Design review of an antibody Fv against a PepSY-like domain-containing protein

The binder covered a surface of strands, adjoining loops and a helical edge on a PepSY-like domain-containing protein from Catalimonadaceae. Every structure and binding outcome here was computed, and none came from an assay.

Target sequence: MRFFALTLMLSAFSLVSYGQKDIDPSAVPNVVKDAFKVEFADATDVEWELKDNHYEAEFEVNDTDYHALLDTSGKIISHKQEIEESELPAEVLTAIQNDFSDYKVDDAEKLMKDGEIYYQVELEKFLSDQEKVFSETGELRDDISYWN

Starting Fv: VH: QVQLVQSGAEVKKPGASVKVSCKASGYNFTIHFMHWVRQAPGQGLEWMGTIYPGTGKTNYAQKFQGRVSMTRDTSTSTVYMELSSLRYEDTAVYYCARGLLLLASSGSSYYNNALQYWGQGTLVTVSS VL: QSVLTQPASVSGSPGQSITISCTGTSSDVGSGNGVSWYQQHPGKAPKLMIYEDSYRPSGVSSRFSGSKSGNTASLTISGLQAEDEADYYCFSSVSKYLSVFGGGTKLTVL

Predicted starting complex, target first:
Amino acid sequence: MRFFALTLMLSAFSLVSYGQKDIDPSAVPNVVKDAFKVEFADATDVEWELKDNHYEAEFEVNDTDYHALLDTSGKIISHKQEIEESELPAEVLTAIQNDFSDYKVDDAEKLMKDGEIYYQVELEKFLSDQEKVFSETGELRDDISYWN
Amino acid sequence: QVQLVQSGAEVKKPGASVKVSCKASGYNFTIHFMHWVRQAPGQGLEWMGTIYPGTGKTNYAQKFQGRVSMTRDTSTSTVYMELSSLRYEDTAVYYCARGLLLLASSGSSYYNNALQYWGQGTLVTVSS
Amino acid sequence: QSVLTQPASVSGSPGQSITISCTGTSSDVGSGNGVSWYQQHPGKAPKLMIYEDSYRPSGVSSRFSGSKSGNTASLTISGLQAEDEADYYCFSSVSKYLSVFGGGTKLTVL
């Protein structure tokens, strides 16, 4: 007799629960929510997460997925948006082709930090993933942490 | 509420310098590019350059390279534009304008393609 | 420096639609960077009407729409009203941190 499906359901449920850290909006300080509304007035479907004494908002603007990272005082530290692979700068695509030729771009994001634009990519090869950050000119920036 | 309040009108002689201020309030001053745009009487809008107040990094239109200096004071949330070696054709209304925070939808450019909030303008008159 | 080309003037009657063009090059309007549009009434600061080619900020009438094809961006005003009489400017990036306005278009409502 089979309860294999029930065991898999519980295992899958545990994995999903293990991966999420969304918090109730009431747990986000008003100063942070107010600063967010000022900066992203057109945002919809806002979800919040606590990350190491920072608050991350996940939201949509004009059907594009965005993320913003705010400190406890409501200062925006960085923000990013999803982009298509075709929207990566030619220099970034060239760097990927030169150094990661056997990988596919699985995800691409345009990241703003300290007035500078970066591009972060998830590179996929069969059973292997790499997360890389590039400057706008295609320089690999291993000194900059990938923003999950 | 976002506000950009500029310093008052100025009258200058040719060869002098002018420094226009723009005091920002109601938002995170350090994370938005601030642009300077001028408009001579009866003429169109002319983009002069930007400053990123968080770092003080500046970028100027080639026409103004060597004559313009943009600075900021983060303690007062104020940006400044100084134009030197003034000529009669520098007579214009000078605006500060805050860039939109959202990233461009494509390409490698930054948010400098949308000017969401504008100061009231500062008339600078260059006359002898 | 690049110049974005707009017609010097356009006109229309109340209730009609008009379109204002903004033509640049593959390195500005055609670069994939968003074009924005501004309305300016006499003696007033410009007002952002369209950003990122086609999006309206909160508070801008749905009578204003934007589009882009190749190196030409367009602002369309439907249901033309007397208060739409103003100057209109396009604005585009020419490089990472450098931008340029179009020459401007005077809209007259007859």

H: and L: mark the binder's heavy and light chains, and residues without a prefix belong to the target. Numbering is sequential along each chain and follows no antibody scheme.

In the starting model, CDR-H1 lay against E39 and I76, and CDR-H2 against the turn from M112 to E116. CDR-H3 reached across F40, V61, Y66 and H79, while the light chain met D42, N62, E116 and E136. This Fv was the first running best.

1. The modeled complex suggested that H:T30D, in CDR-H1, tightened binding relative to the starting Fv. The threonine had only grazed K75, and the aspartate held no steady contact. Nearby, H:N28 gained packing on E39 and lost a hydrogen bond to the G74 backbone. A negative charge near K75 may have helped, although no salt bridge appeared. The mutation was carried forward.

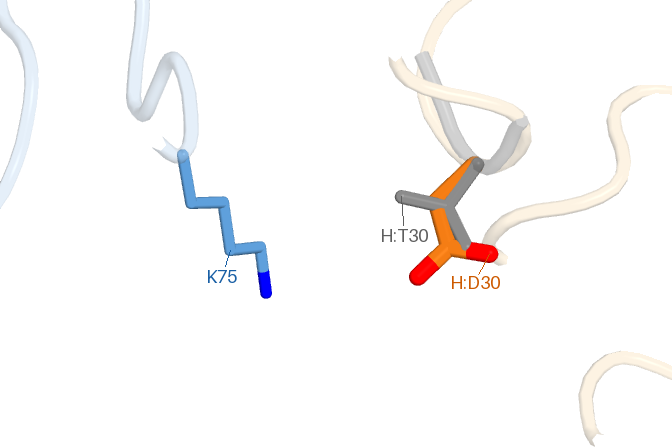
H:T30D beside K75, with the old side chain in gray, the new one in orange and target residues in blue. Each close-up shows one of several predicted models, with close polar atoms joined by dashes; the discussion ignores those that don't recur across predictions.

2. For the variant with H:N28L, H:S106N and H:S109N, predicted affinity was far lower than for the running best. The Fv could not be placed with confidence. H:N28 had hydrogen-bonded to E39 and the I76 backbone. In CDR-H3, H:S109 had bonded to E136 and H:S106 had brushed E87 and K110. Leucine cannot form side-chain hydrogen bonds, a plausible cost that could not be separated from the serine replacements.

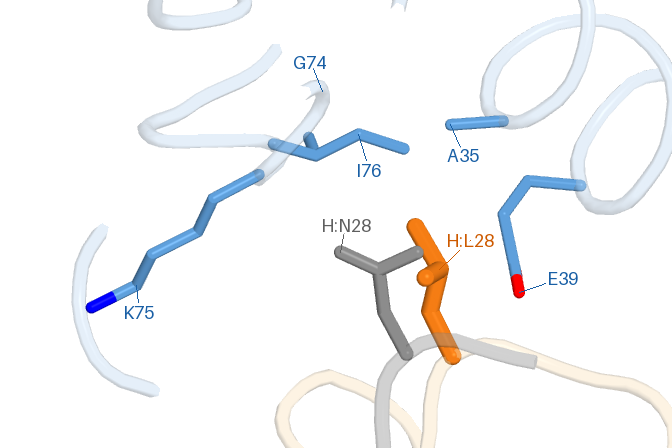
H:N28L with E39, G74, K75 and I76.

3. By the model's reckoning, combining H:F33N, H:L102W and L:Y55S gave a much weaker binder than the running best. No reliable pose emerged. H:L102, in CDR-H3, had nestled against F40, V61 and Y66, where tryptophan may have been too bulky. The other mutations removed aromatic rings that had rested on N62 (L:Y55) or skimmed M112 and G115 (H:F33), so the blame could have been shared.

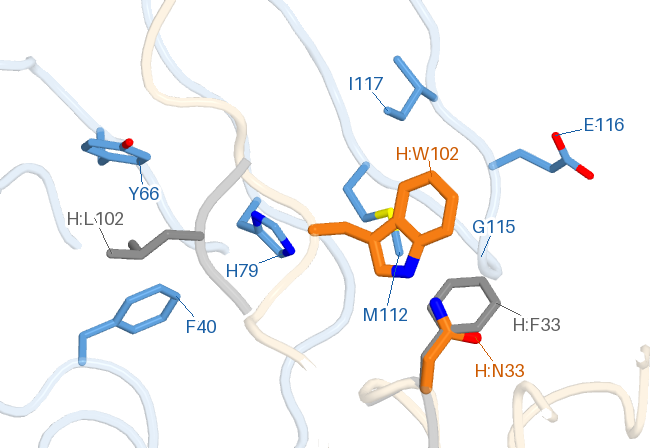
H:L102W and H:F33N overlaid on the earlier pose, with F40, Y66, H79, M112 and G115.

4. The modeling suggested that H:D30T, H:I31D and H:N113D together greatly loosened binding relative to the running best. The pose was uncertain. Besides undoing the earlier gain, this design put a charge where H:I31 had packed on I76, probably a poor match for that nonpolar side chain. Neither H:D30 nor H:N113 had held a steady contact.

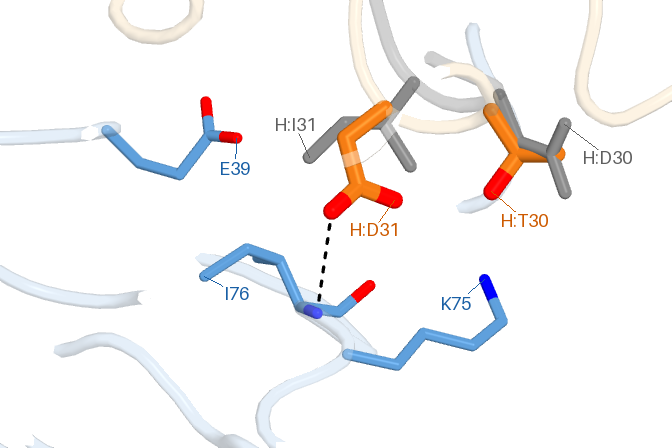
H:I31D and H:D30T with E39, K75 and I76.

5. With H:Y52N, H:S105K and H:Y111L, predicted affinity was similar to that of the running best. H:N52, in CDR-H2, kept the tyrosine's hydrogen bond to the G115 backbone but not its packing, and H:K105 stayed as peripheral as the serine. In CDR-H3, H:Y111 had packed on M112, G115, E116 and I117 and made hydrogen bonds there, all of which leucine gave up. Light-chain contacts with E116 and E136 also went. New packing by H:T55 on G115 and E116, and by H:N28 on I76, may have compensated. The mutations were not kept.

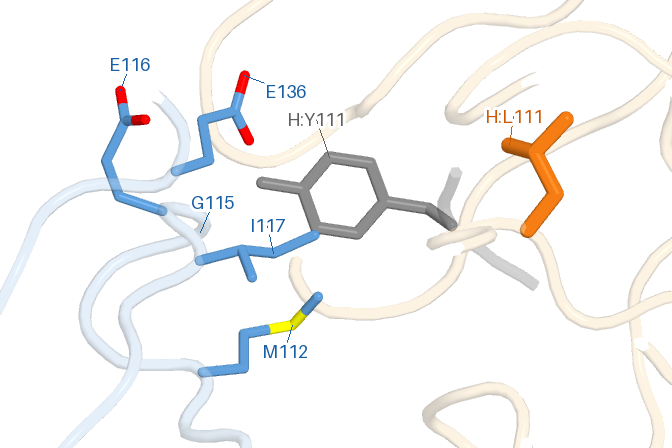
H:Y111L with M112, G115, E116 and I117.

6. The variant with H:Y52W, H:Y111K and L:Y97D was computed to be a weaker binder than the running best. H:W52 packed on M112 and G115 without the tyrosine's hydrogen bond. H:K111 retained packing on I117 and formed a salt bridge with E136, but no longer reached E116. In CDR-L3, L:D97 lost the tyrosine's bonds to G115 and E116, and the H:K57 salt bridge to E116 also disappeared. An aspartate near that glutamate may have been repelled.

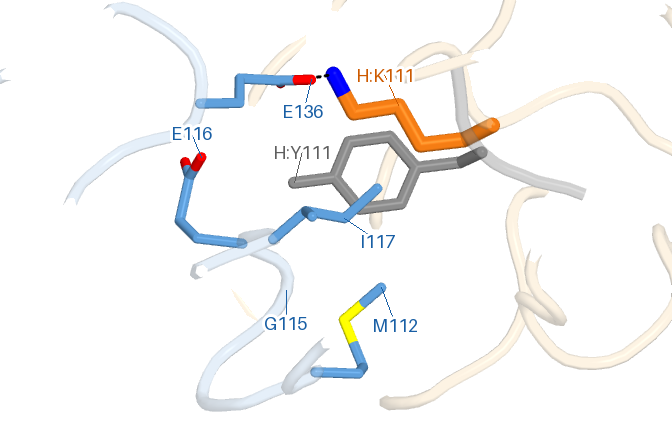
H:Y111K with M112, E116, I117 and E136.

7. The modeled complex suggested that H:L102Y, H:S109N and H:Y111V loosened binding relative to the running best. H:Y102 still packed on F40, V61 and Y66. H:N109 lost the serine's hydrogen bond to E136 and H:V111 made no steady contact, although H:Y110 gained packing on I117. Since design 5 had tolerated losing the H:Y111 contacts, their loss alone was an incomplete explanation.

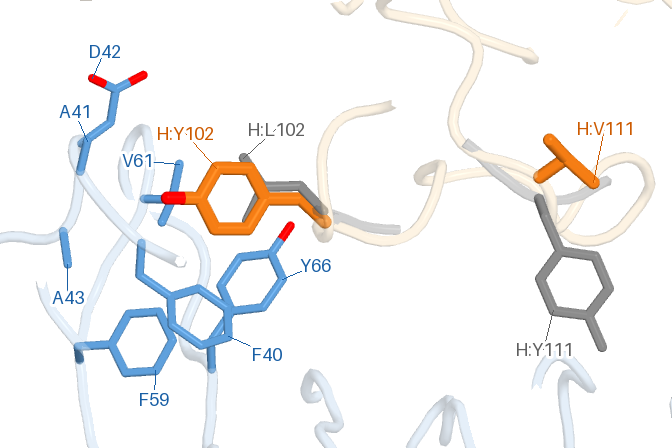
H:L102Y and H:Y111V, with F40, F59, V61 and Y66 drawn.

8. For H:Y27W, H:N28S and H:T55E together, predicted affinity was lower than for the running best. The model settled on no dependable pose. H:Y27 had only skimmed V38 and E39, and H:T55 had skimmed D114. Serine may have been too short to reproduce the contacts of H:N28 with E39, and a glutamate near D114 risked repulsion.

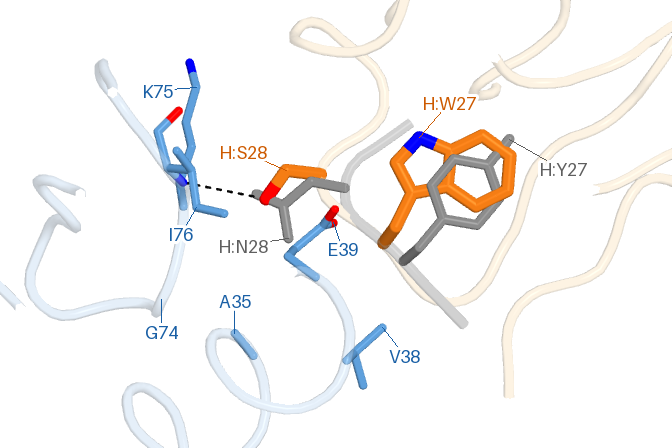
H:N28S and H:Y27W with V38, E39, K75 and I76.

9. By the model's reckoning, H:N28D, H:I31V and H:A104P made a much stronger binder than the running best. H:D28 gave up the side-chain hydrogen bond to E39, kept the backbone-mediated bonds to E39 and I76, and added packing and a salt bridge with K75. H:V31 still packed on I76. H:P104 kept its backbone bond to K110 and added another to Q81, while H:L102 gained H79. Hydrogen bonds from H:Y52 to G115 and L:Y97 to E116 were lost. Charge pairing and a stiffer CDR-H3 were both plausible causes, but neither was isolated. All three mutations were carried forward.

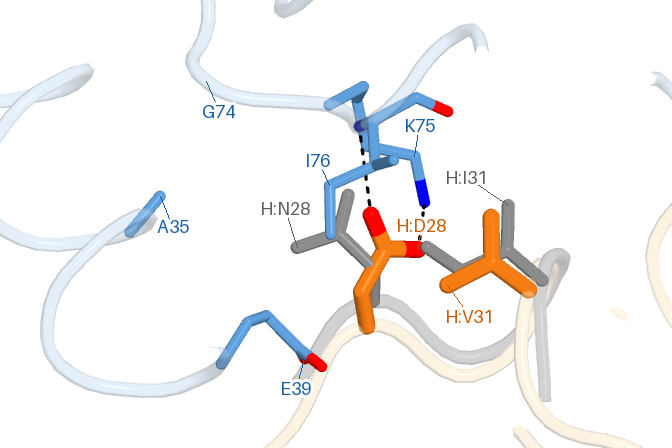
H:N28D and H:I31V with E39, K75 and I76.

10. The modeling suggested that H:D30N, H:T55P and H:L102R sharply loosened binding relative to the running best. No trustworthy pose was found. H:D30 had by then formed a salt bridge with K75, which neutral asparagine could not replace. Arginine brought a charge to the leucine's largely nonpolar site at F40, V61, Y66 and H79, and proline may have distorted CDR-H2 near D114.

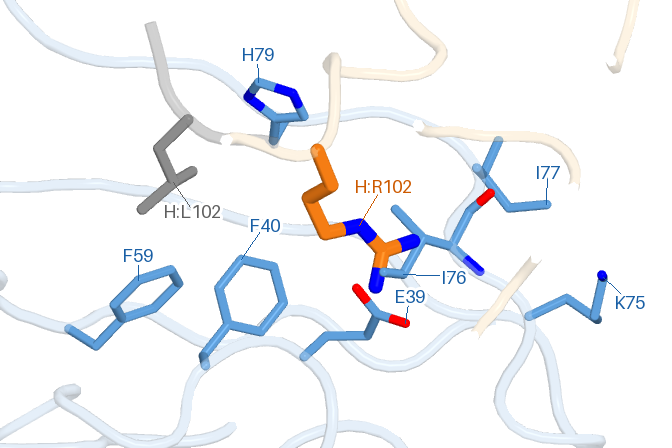
H:L102R overlaid on the earlier pose, with E39, F40, F59 and H79.

11. With H:Y27A, H:Y52W and H:G107S, predicted affinity was far below that of the running best. H:A27 stayed marginal, and H:W52 traded packing on D114 for M112. In CDR-H3, H:S107 bonded to the E87 backbone and packed on P89, replacing the glycine's backbone bond to Y119. H:R98 and H:L101 gained contacts with E39, but the salt bridges from H:D28 to K75 and H:K57 to E116 vanished, as did H:L102 packing on H79. The new contacts apparently did not make up for those losses.

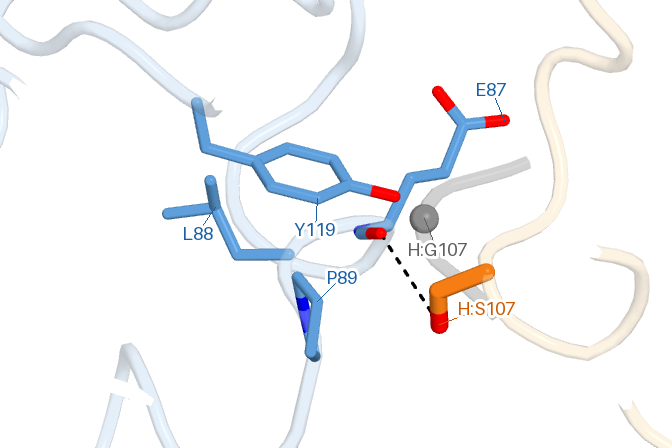
H:G107S with E87, P89 and Y119.

12. The variant with H:F33M, H:K57Y and H:S109W was modeled as a far weaker binder than the running best. Its placement was unreliable. H:F33 had packed on G115, and tyrosine removed the charge with which H:K57 had paired with E116. Tryptophan may also have crowded the spot where H:S109 had lightly touched K110, I117 and Y119.

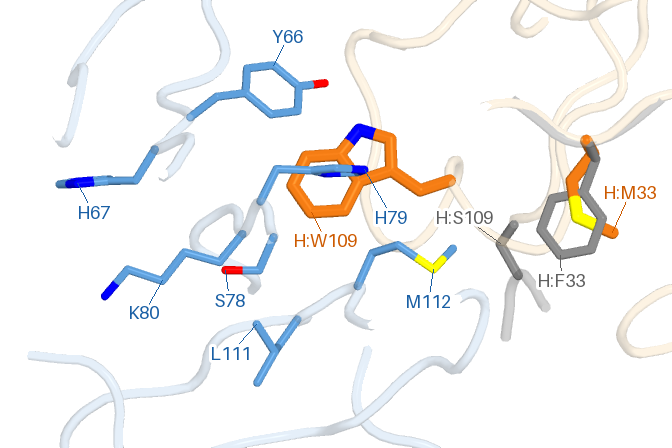
H:S109W and H:F33M overlaid on the earlier pose, with Y66, H79, L111 and M112.

13. The modeled complex suggested that H:L102I, H:Y110H and L:Y55F greatly loosened binding relative to the running best. H:I102 lost the leucine's packing on F40, V61, Y66 and H79, although H:L103 picked up H79 and Q81. H:H110 lost the tyrosine's packing on E136, while L:F55 still rested on N62. Isoleucine branches closer to the backbone than leucine, so shape may have mattered as well as hydrophobicity, though the mutation was not tested alone.

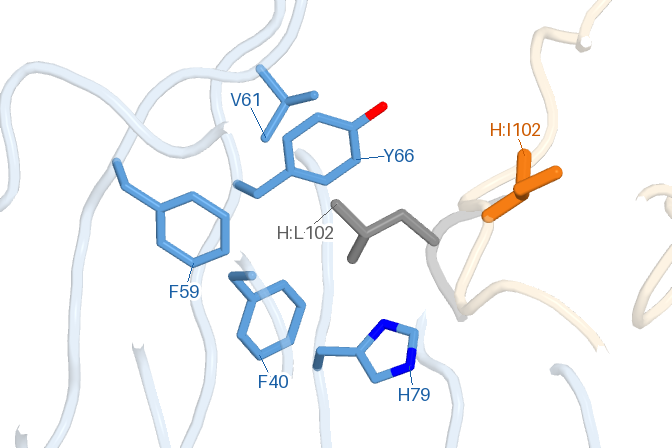
H:L102I with F40, F59, V61, Y66 and H79.

14. For H:D28F alone, predicted affinity was lower than for the running best. The ring lay on S73, G74 and K75, but the K75 salt bridge and the hydrogen bonds to E39 and I76 were gone. H:V31 also left I76. H:R98 and H:L101 gained contacts in that area, yet packing seemed a poor substitute for the aspartate's polar network.

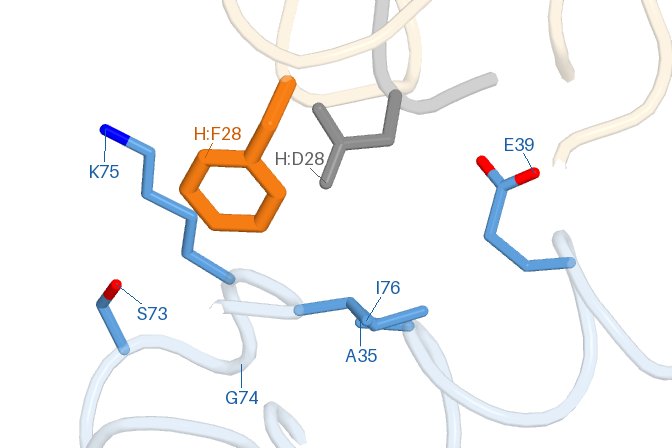
H:D28F with E39, S73, G74, K75 and I76.

15. By the model's reckoning, H:S105A, H:S109K and H:Q116D, all in CDR-H3, made a stronger binder than the running best. Positions H:105 and H:109 made only glancing contacts before and after, with the alanine near T64, Y66 and Q81 and the lysine near K110 and E136. H:116 had no steady contact as either residue. L:Y97 regained its hydrogen bond to E116, but the contacts otherwise did little to explain the gain. All three mutations were carried forward.

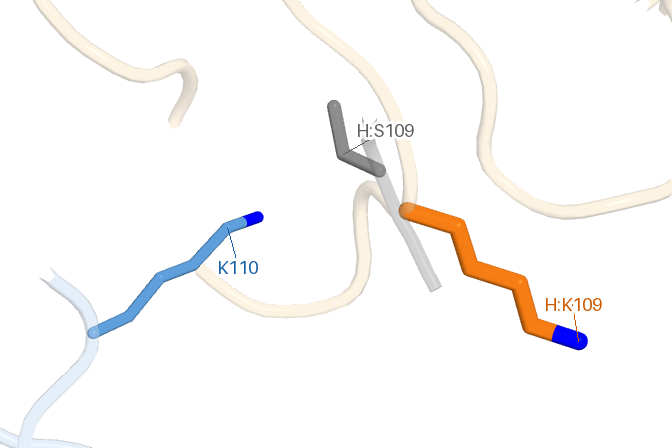
H:S109K beside K110.

16. The modeling suggested that H:Y110Q left binding about the same as in the running best. The tyrosine had only brushed K110 and I117, and glutamine did likewise while also grazing P89 and Y119. H:S108 lost its backbone bond to K110 at no evident cost. The ring appeared dispensable at this point, but the mutation was not kept.

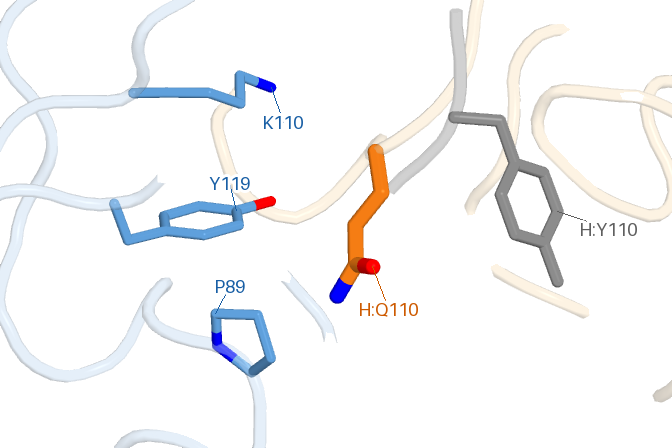
H:Y110Q with P89, K110 and Y119.

17. For H:L102P alone, predicted affinity was far lower than for the running best. No confident placement remained. The leucine had packed on F40, F59, V61, Y66 and H79. Proline lacks its reach and constrains the backbone, so it probably both vacated that site and reshaped the loop.

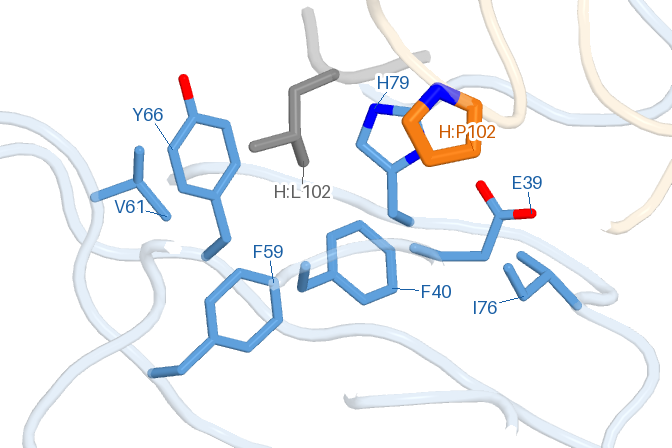
H:L102P overlaid on the earlier pose, with F40, F59, V61, Y66 and H79.

Design 15 was the best overall, with a confidently modeled interface and much stronger predicted binding than the starting Fv. It carried H:N28D, H:T30D, H:I31V, H:A104P, H:S105A, H:S109K and H:Q116D.

Final Fv: VH: QVQLVQSGAEVKKPGASVKVSCKASGYDFDVHFMHWVRQAPGQGLEWMGTIYPGTGKTNYAQKFQGRVSMTRDTSTSTVYMELSSLRYEDTAVYYCARGLLLLPASGSKYYNNALDYWGQGTLVTVSS VL: QSVLTQPASVSGSPGQSITISCTGTSSDVGSGNGVSWYQQHPGKAPKLMIYEDSYRPSGVSSRFSGSKSGNTASLTISGLQAEDEADYYCFSSVSKYLSVFGGGTKLTVL

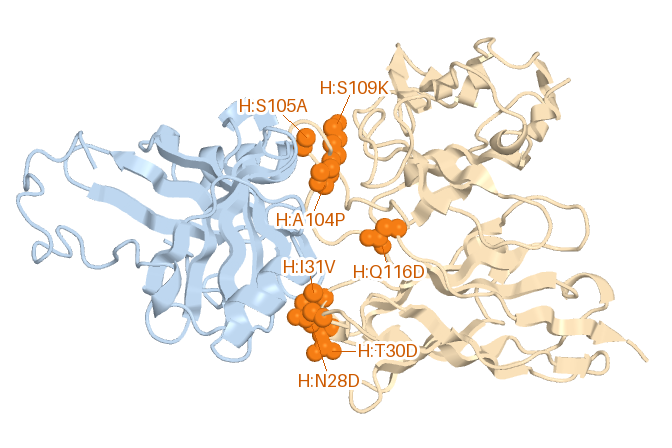
The whole final complex, with the target in pale blue, the binder in pale orange and side chains that differ from the start as orange spheres.

For this target, the predictions favored a nonpolar CDR-H3 core. H:L102 sat against F40, F59, V61, Y66 and H79, flanked by H:L101 on F40 and I76 and by H:L103 on L111, M112 and I117. Every design that replaced H:L102 fared worse, although only proline was tested alone. Proline at H:104, alanine at H:105, lysine at H:109 and aspartate at H:116 arrived in groups, so their individual value remained unknown.

In CDR-H1, the predictions favored aspartates at H:28 and H:30 and a compact nonpolar residue at H:31 against I76. In the final model, H:D30 held the K75 salt bridge, while H:D28 and H:H32 hydrogen-bonded to E39. Elsewhere, the favored design retained H:K57 and L:Y97 at E116, L:K96 at E136, and light-chain tyrosines at N62. H:Y110 tolerated glutamine, and H:Y52 and H:Y111 were replaced together in one design without a net predicted loss.

The clearest things to avoid were proline at H:102 and phenylalanine at H:28. On evidence from combined mutations, the predictions also disfavored other replacements of H:L102, tryptophan at H:52, removal of the H:K57 charge, and acidic side chains facing I76, D114 or E116.